A surface made largely of loops poses a mixed chemical problem: its exposed backbone and polar side chains need hydrogen-bond partners, while its aromatic rings and prolines need nonpolar cover. The site in this run, on the CBM20 domain of Niallia circulans alpha-amylase, was such a surface, and the binder was an antibody Fv. All structures and binding outcomes here were predicted by computation, and none was measured.

Target sequence: TGEPQADSVTFRVSVPGSTPANAPVYLTGSFNSWNAADPAYLLTRGSDGIYSITLNLPAGSAVTYKLTRGSWATVETASSGADITNRTLTPAGGAQTVTLTVQRWKD

Starting design: VH: QVQLVQSGAEVKKPGASVKVSCKASGYTFEDYAMNWVRQAPRQGLEWMGMITQYEDDTRYAQKFKDRVTMTRDTSTSTVYMELSSLRSEDTAVYYCARLGGSYSEGNRDYWGQGTLVTVSS VL: DIVMTQTPLSLSVTPGQPASISCRSSESLEVTENKHRLYWYLHKPGQPPQLLIYLASYLVSGVPDRFSGSGSGTDFTLKISRVEAEDVGVYYCMQGVFGTYTFGGGTKVEIK

In silico complex, binder last:
């Protein structure tokens, strides 16, 4: 049977059309002290344009996070351009996938 | 060029407090957390804690959590570390540092010059 | 807090010979596939610490390539292929998972 192997969370991130070609996209959050350009948290853009990364996060420990293009001037916002509340996740244990969309970048 | 310039050496008595400053320049202050690391004589490096740039969230090592306070003033690009209830074992050089690196800066850290705090009766 | 254990406590190395320093963590440091938040520093007397290796195995720009890092999970190694006089000092590993940091106890490297 498919027992959980490790606590892993795969993030799959769609980005707005305004996103520059080959733009870096990072996760920033409680897990890395809100470093907006952390090389350990740089997502990979697939051929379908979806950015992804898989993190090892402890089960049961809530994390908060946002997406950036490498600075707070390029953090994600609501479609209106307003700040969003932090995204949250409490990993459930085992492998899981989080699918999300960046509505707009602050710049 | 990034510079972290710390306040000067201090001599304190046991039971007092000390507040060390770290003025940053050469980068966007609001994009990076600031860490404090100390080294007592003949001892290793010891991470004390950090203040992040996001909502001034603080993280303290368990050893110091009841005695340390870190704050920052964005208008002066300065971070402060205050350590209370000083003991002789708190005699150390205290460093501020940007740890963890950044892709855009060649993944370097930046460290202040260090501040000697001496606690003696 | 994650405990970081370094061995040996000191090394005395003939110039030009290799040196190897071990670091073990109480928990896995792997934050993403093949990326470990493990860092190596050199602290020379009278200077602030200098970062040598980030993410276990990546060499910081400007650091000589005689330094290399390896390891995974909980076991990590710093190697100096040919020790030079300028390499004298105390080497520290540091972990950075979960948004906090912990240094190892240090390894003093001397030339004999």

Numbering is sequential along each chain. Binder residues are marked VH or VL, and unmarked residues are the target's. At the outset, VH lay against Ser33, Trp34 and Trp72, while VL covered Asp38 to Tyr41 and Ile53 to Pro58.

The first candidate combined VH p.Asp31Tyr, VH p.Asn107Met and VL p.Glu33Asn. The aspartate had hydrogen-bonded to the Trp72 backbone, while the others grazed Pro39 and Thr54, respectively. Predicted binding was probably weaker. Tyrosine rested on Trp72 and methionine on Pro39, packing that may not have repaid the lost hydrogen bond.

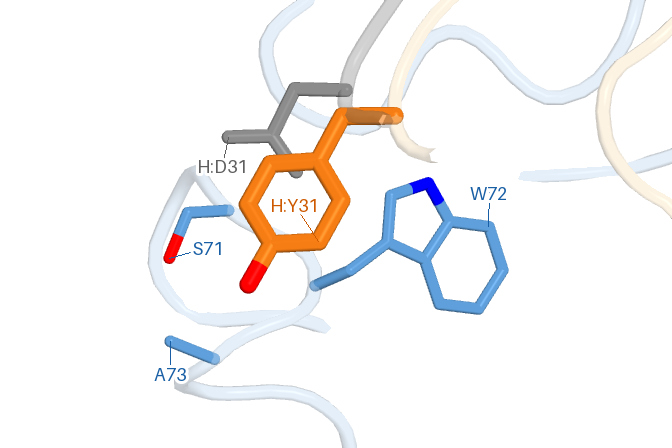
VH p.Asp31Tyr beside Trp72, with the old side chain gray, the new one orange and target residues blue. Dashes in these pictures mark polar contacts in a single prediction; the description keeps to bonds found in a majority of the models.

Next, VH p.Ser102Phe replaced a serine that brushed Ala37, and VL p.Val31Met a valine touching Tyr41 and the Asn56 backbone. The pair underperformed in silico. Methionine added contact with Ala40, but VL Lys35 lost Pro39 and Ala40, suggesting that the longer side chain displaced a neighbor.

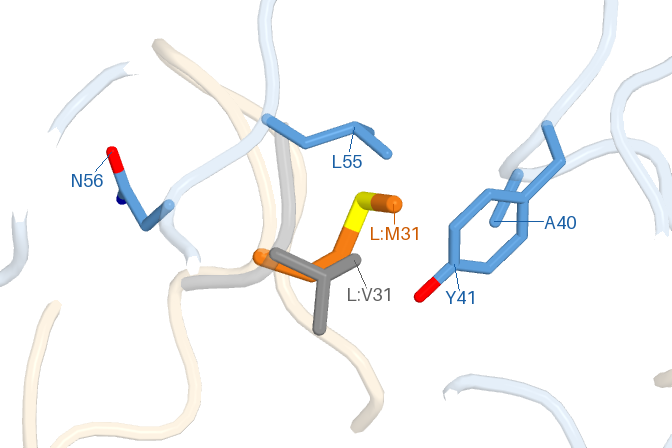
VL p.Val31Met with Ala40, Tyr41 and Asn56.

VH p.Asp57Glu, at the edge of Trp34, came with VL p.Gly99Ser, where the glycine backbone bonded to Phe31 and Ser33. This candidate was predicted to bind more tightly and became the working design. Serine kept the Phe31 bond and hydrogen-bonded to the backbone of Ser30, Asn32 and Ser33. Since glutamate remained peripheral, the likelier cause was a small hydroxyl satisfying the loop's exposed polar groups.

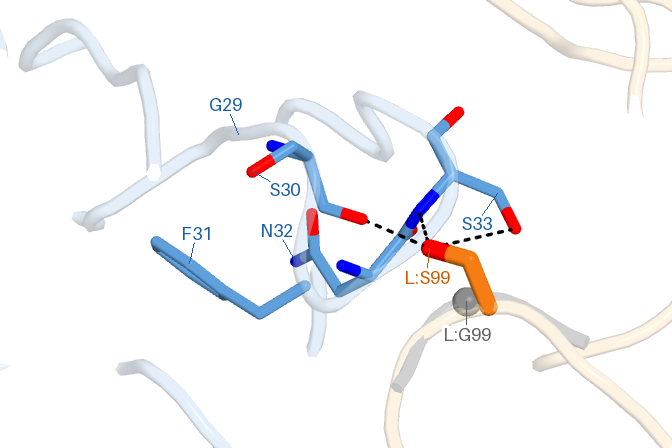
VL p.Gly99Ser beside Gly29 through Ser33.

VH p.Thr28Asn changed a residue without stable contact, and VL p.Glu30Arg one whose backbone bonded to Asn56. Predicted binding was essentially unchanged, and neither was kept. Asparagine found no partner and arginine only skimmed Asn56, so these side chains seemed to matter little.

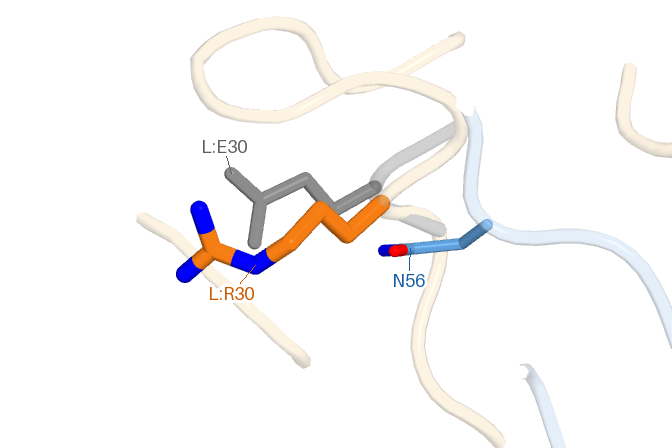
VL p.Glu30Arg near Asn56.

VH p.Asp31Phe removed the aspartate bonded to Trp72, while VH p.Arg59Leu removed a glancing contact with Ser30. Together they were predicted to diminish binding. Phenylalanine lay against Trp72 without the hydrogen bond, and leucine made no lasting contact. Losing either polar group could have been responsible.

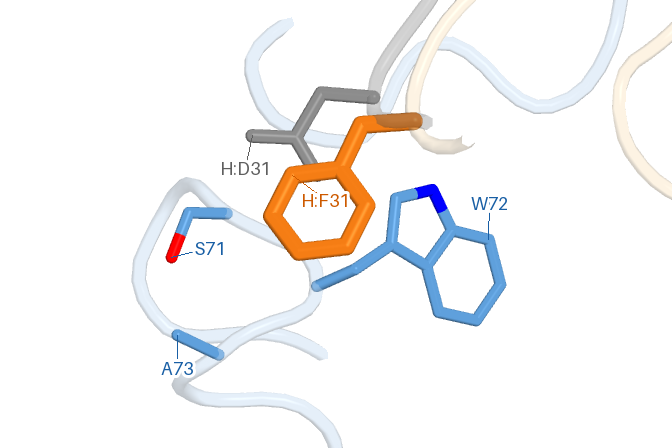
VH p.Asp31Phe with Ser71, Trp72 and Ala73.

VH p.Gln53Leu and VL p.Phe98Gln replaced a glutamine bonded to the Trp34 backbone and a ring resting on Pro58. Predicted binding was weaker. The new glutamine still reached Pro58, but leucine disengaged, and neighboring VH Tyr54 lost its Trp34 packing and Asn86 bond. The VH amide may have positioned its whole loop.

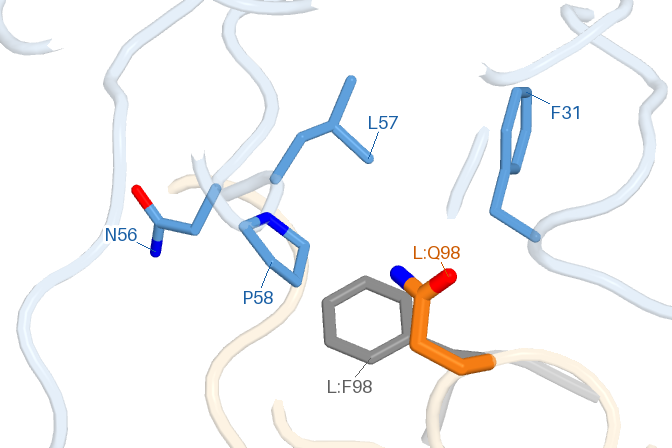
VL p.Phe98Gln with Phe31 and Pro58.

The adjacent edits VH p.Thr52Lys and VH p.Gln53Val altered a threonine lying against Ser33 and Trp34, plus that same glutamine. The candidate underperformed in silico. Lysine retained only Trp34, and valine, whose side chain cannot hydrogen-bond, lost touch, again implicating the missing amide.

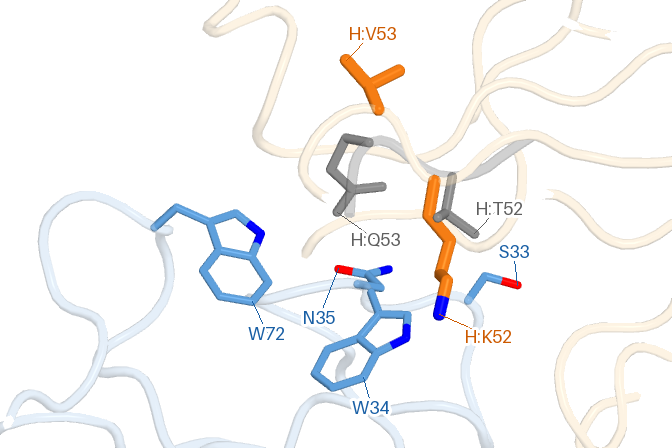
VH p.Thr52Lys and VH p.Gln53Val near Ser33 and Trp34.

VH p.Asp31Trp, VH p.Met50Thr and VH p.Ser102Ile changed residues touching Trp72, Ser33 and, faintly, Ala37. They performed about level with the working design in silico and were dropped. Tryptophan covered Trp72 and Ala73 and bonded to Trp72 through its own backbone, while isoleucine reached Pro39. Threonine's looser contact with Ser33 perhaps offset these gains.

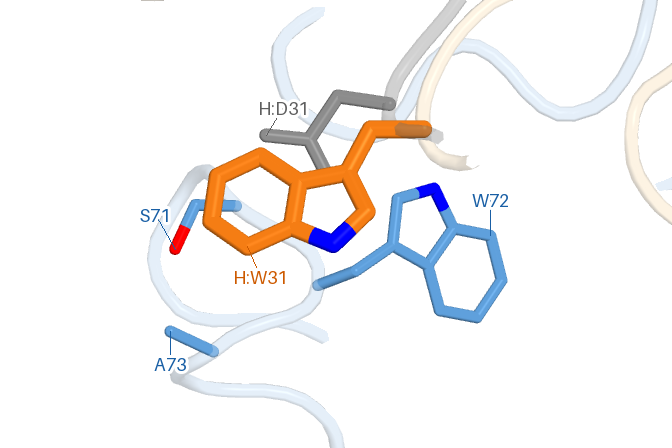
VH p.Asp31Trp with Ser71, Trp72 and Ala73.

VH p.Ser104Phe, VL p.Leu59Arg and VL p.Val97Leu all altered positions lacking persistent target contact. They were predicted to boost binding, and all were carried forward. Only phenylalanine engaged, settling on Ala37 and Gly70. Such small residues leave room for a ring to lie close, making it the probable contributor, although it was never tested alone.

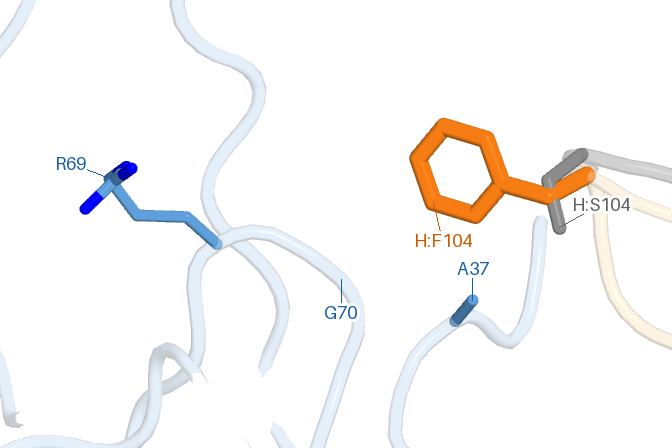
VH p.Ser104Phe with Ala37, Arg69 and Gly70.

VH p.Gly100Tyr, on the fringe of Asn35, accompanied VL p.Phe98Arg, where the ring now spanned Asn56, Leu57 and Pro58. This candidate was predicted to bind more weakly. Tyrosine gained no firm contact, arginine merely brushed Phe31 and Pro58, and VH lost backbone bonds to Asn35 and Ala37. Both lost packing and a disturbed loop were plausible causes.

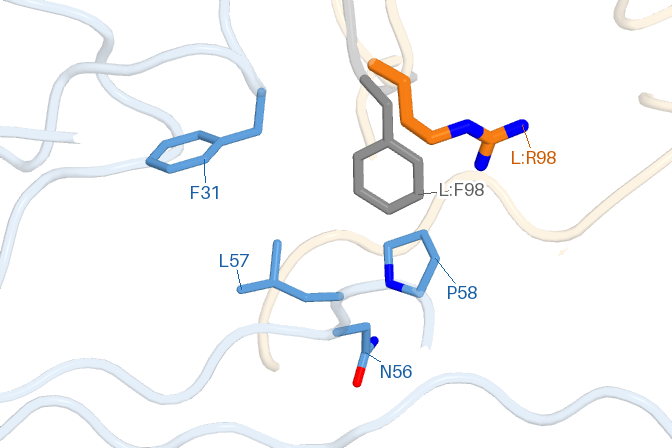
VL p.Phe98Arg with Phe31, Asn56, Leu57 and Pro58.

VL p.Phe98Arg was then paired with VH p.Gln53Leu, replacing that ring and the amide bonded to Trp34. Predicted binding was weaker. Arginine made only a backbone bond to Phe31 and leucine found no partner, so apparently neither did its predecessor's job.

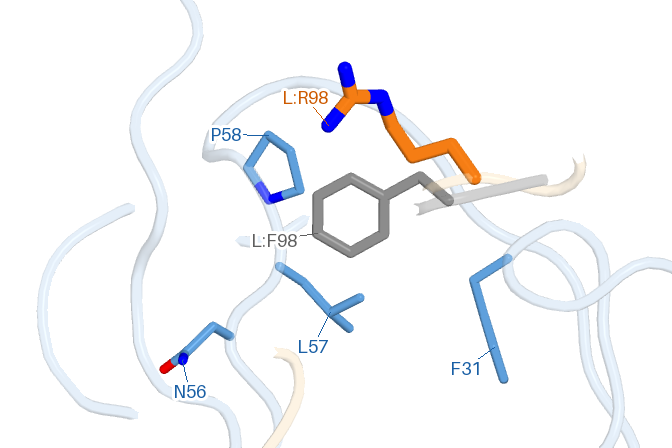
VL p.Phe98Arg near Phe31 and Pro58.

VH p.Thr52Ala, VH p.Tyr103Ile and VL p.Leu97Ile followed. Threonine had lightly touched Ser33 and Trp34, tyrosine had paired backbone to backbone with Ala37, and leucine had no regular partner. The combination underperformed in silico. Alanine met Trp34 and VH Ile103 met Pro39, but bonds to Trp34, Asn35 and Ala37 vanished, suggesting that the VH loops had shifted.

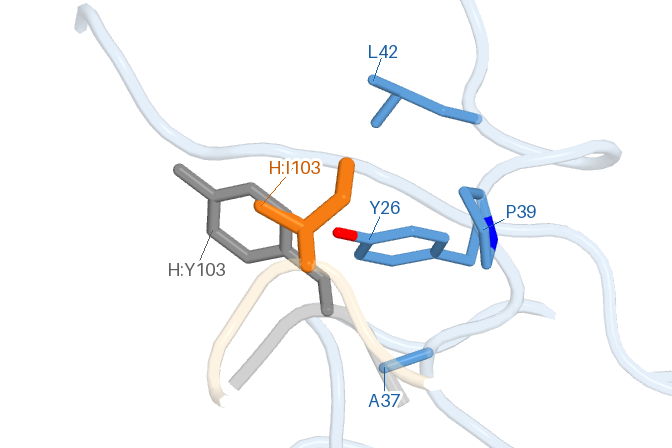
VH p.Tyr103Ile with Tyr26, Ala37 and Pro39.

VH p.Tyr103Ile, at the Ala37 backbone pairing, returned alongside VL p.Tyr58Asn, at a position without stable contact. Predicted binding hardly moved, and the working design stood. This time isoleucine preserved the Ala37 bond, implying that the ring was dispensable and did not by itself explain the preceding result.

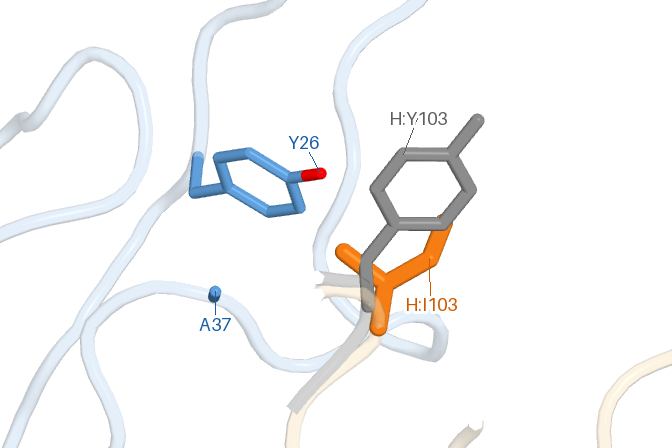
VH p.Tyr103Ile beside Tyr26 and Ala37.

VH p.Asp109Ala removed a charge with no lasting target partner, while VL p.Phe98Arg replaced the ring over Asn56 to Pro58. The candidate slightly underperformed in silico. Arginine only grazed Ser30 and Phe31, and VL Ser99 lost bonds to Phe31 and Ser33. A charged group seemed ill suited to this largely nonpolar patch.

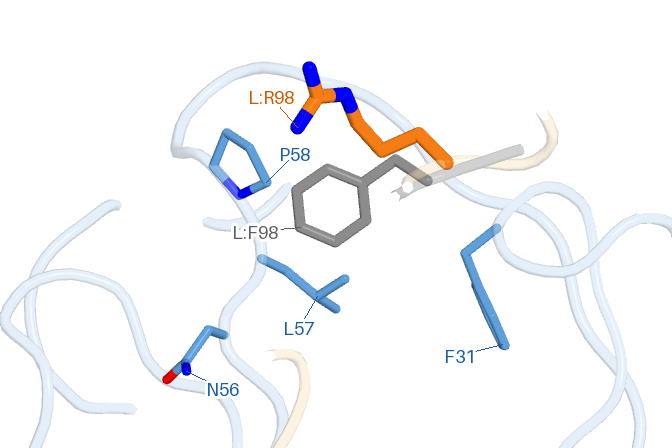
VL p.Phe98Arg beside Phe31, Leu57 and Pro58.

VH p.Tyr54Asn changed a residue that lay on Trp34 and bonded to Asn86, and VL p.Phe98Met changed the ring over Asn56 to Pro58. The pair slightly outperformed the working design in silico, and both were adopted. Asparagine kept the Trp34 contact and Asn86 bond with less bulk, while methionine nestled against Phe31 and Pro58. Its flexible, nonpolar chain plausibly suited that patch, though the credit could not be divided.

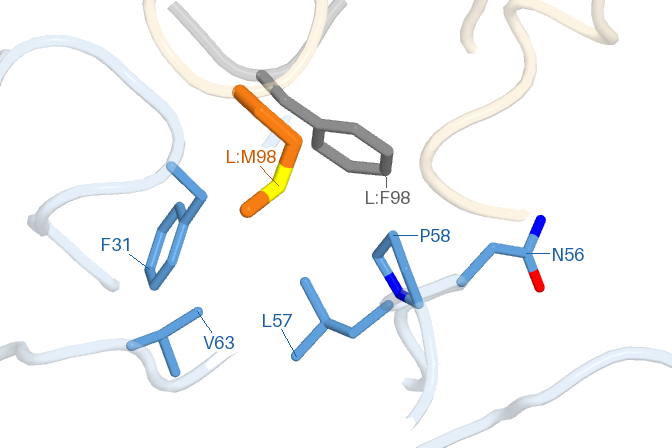
VL p.Phe98Met with Phe31, Pro58 and Val63.

VH p.Met50His and VL p.Glu30Tyr altered residues that rested on Ser33 and bonded through the backbone to Asn56, respectively. Predicted binding was comparable, so neither was retained. Histidine hydrogen-bonded to Ser33 and tyrosine to Gly2, but VH lost bonds to Asn86 and Ser30, possibly canceling the benefit.

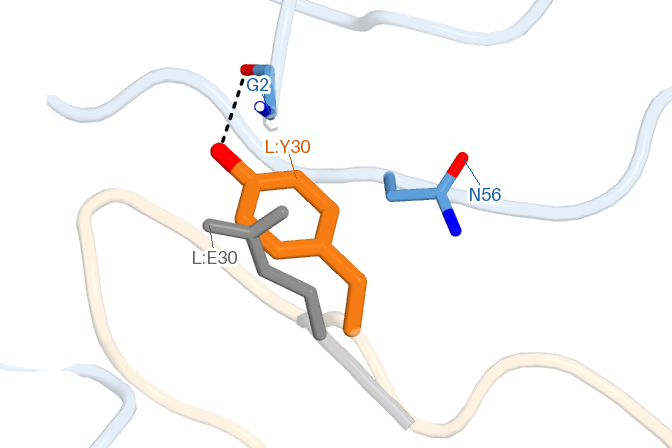
VL p.Glu30Tyr with Gly2 and Asn56.

VH p.Ala33Leu enlarged a residue bordering Ser33, and VL p.Arg37Met replaced an arginine that formed a salt bridge with Asp38 and leaned on Tyr41. This candidate was predicted to bind far more weakly. Leucine contacted Ser33 and Asn35, and methionine Ala40 and Tyr41, but the salt bridge was gone. Depriving the carboxylate of its countercharge was the likeliest cause, although crowding by leucine may have contributed.

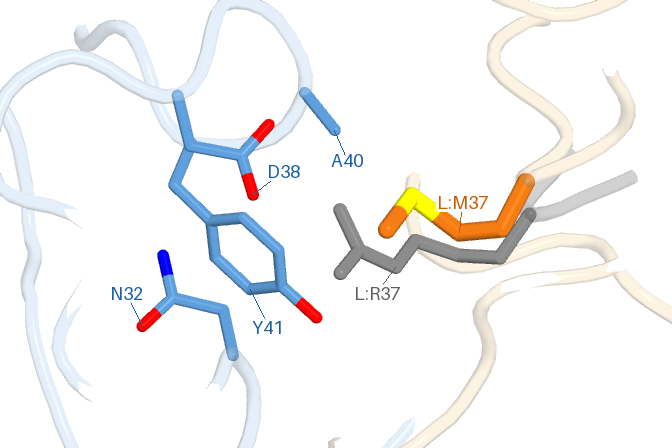
VL p.Arg37Met with Asp38, Ala40 and Tyr41.

VH p.Asn54Tyr restored the original residue at the Trp34 and Asn86 contact, together with VL p.Glu30Arg at the backbone bond to Asn56. The edits were predicted to diminish binding. Tyrosine additionally reached Trp72 and Lys66, and arginine kept the Asn56 bond, so these contacts did not explain the result. Losses elsewhere, at Thr54 and Tyr41, may have mattered.

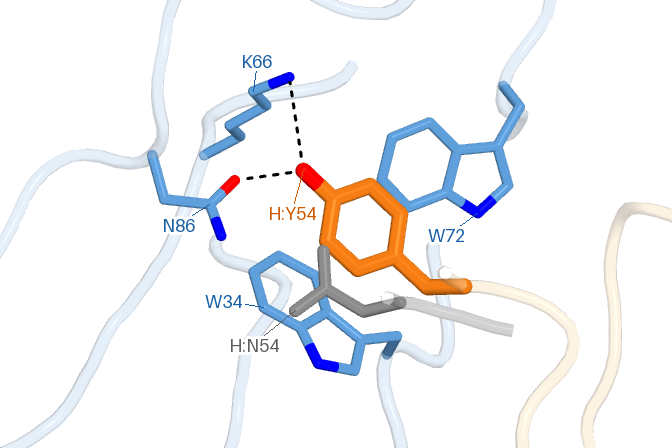
VH p.Asn54Tyr with Trp34, Lys66, Trp72 and Asn86.

VH p.Gln53Leu and VH p.Tyr103Leu replaced the residues bonded to the backbones of Trp34 and Ala37. Predicted binding was weaker. VH Leu103 kept its bond and touched Tyr26, whereas VH Leu53 disengaged and VH Asn54 lost Asn86, pointing once more to the absent glutamine.

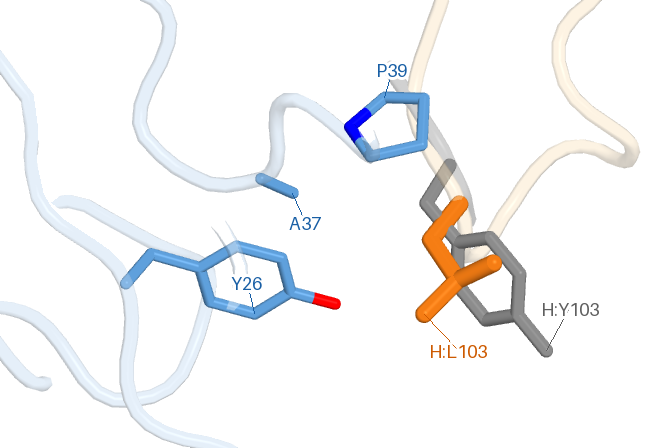
VH p.Tyr103Leu with Tyr26, Ala37 and Pro39.

The best design overall carried p.Tyr54Asn, p.Asp57Glu and p.Ser104Phe in VH, and p.Leu59Arg, p.Val97Leu, p.Phe98Met and p.Gly99Ser in VL. It was predicted to bind far more tightly than the start, with a confidently modeled interface.

Final design: VH: QVQLVQSGAEVKKPGASVKVSCKASGYTFEDYAMNWVRQAPRQGLEWMGMITQNEDETRYAQKFKDRVTMTRDTSTSTVYMELSSLRSEDTAVYYCARLGGSYFEGNRDYWGQGTLVTVSS VL: DIVMTQTPLSLSVTPGQPASISCRSSESLEVTENKHRLYWYLHKPGQPPQLLIYLASYRVSGVPDRFSGSGSGTDFTLKISRVEAEDVGVYYCMQGLMSTYTFGGGTKVEIK

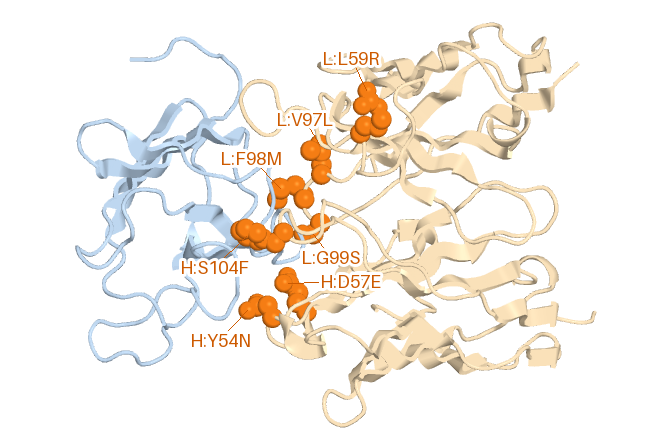
The final complex, with the target pale blue, the binder pale orange and side chains that differ from the start as orange spheres.

Taken together, the predictions favored a few well-placed polar groups: VL Arg37 opposite Asp38, a small hydroxyl at VL Ser99 for the Ser30 to Ser33 loop, and amides at VH Gln53 and VH Asn54 for the Trp34 backbone and Asn86. Around these, they favored an aromatic ring at VH 104 over Ala37 and Gly70, and a nonpolar side chain at VL 98 against Phe31 and Pro58. VH 103 and VL 30, which made contact through their backbones, tolerated substitution in some combinations. Because edits always came in groups, these assignments remained inferences. The changes to avoid, on this evidence, were neutralizing VL Arg37, making VH 53 aliphatic and putting arginine at VL 98, and extra packing did not reliably compensate for a lost polar partner.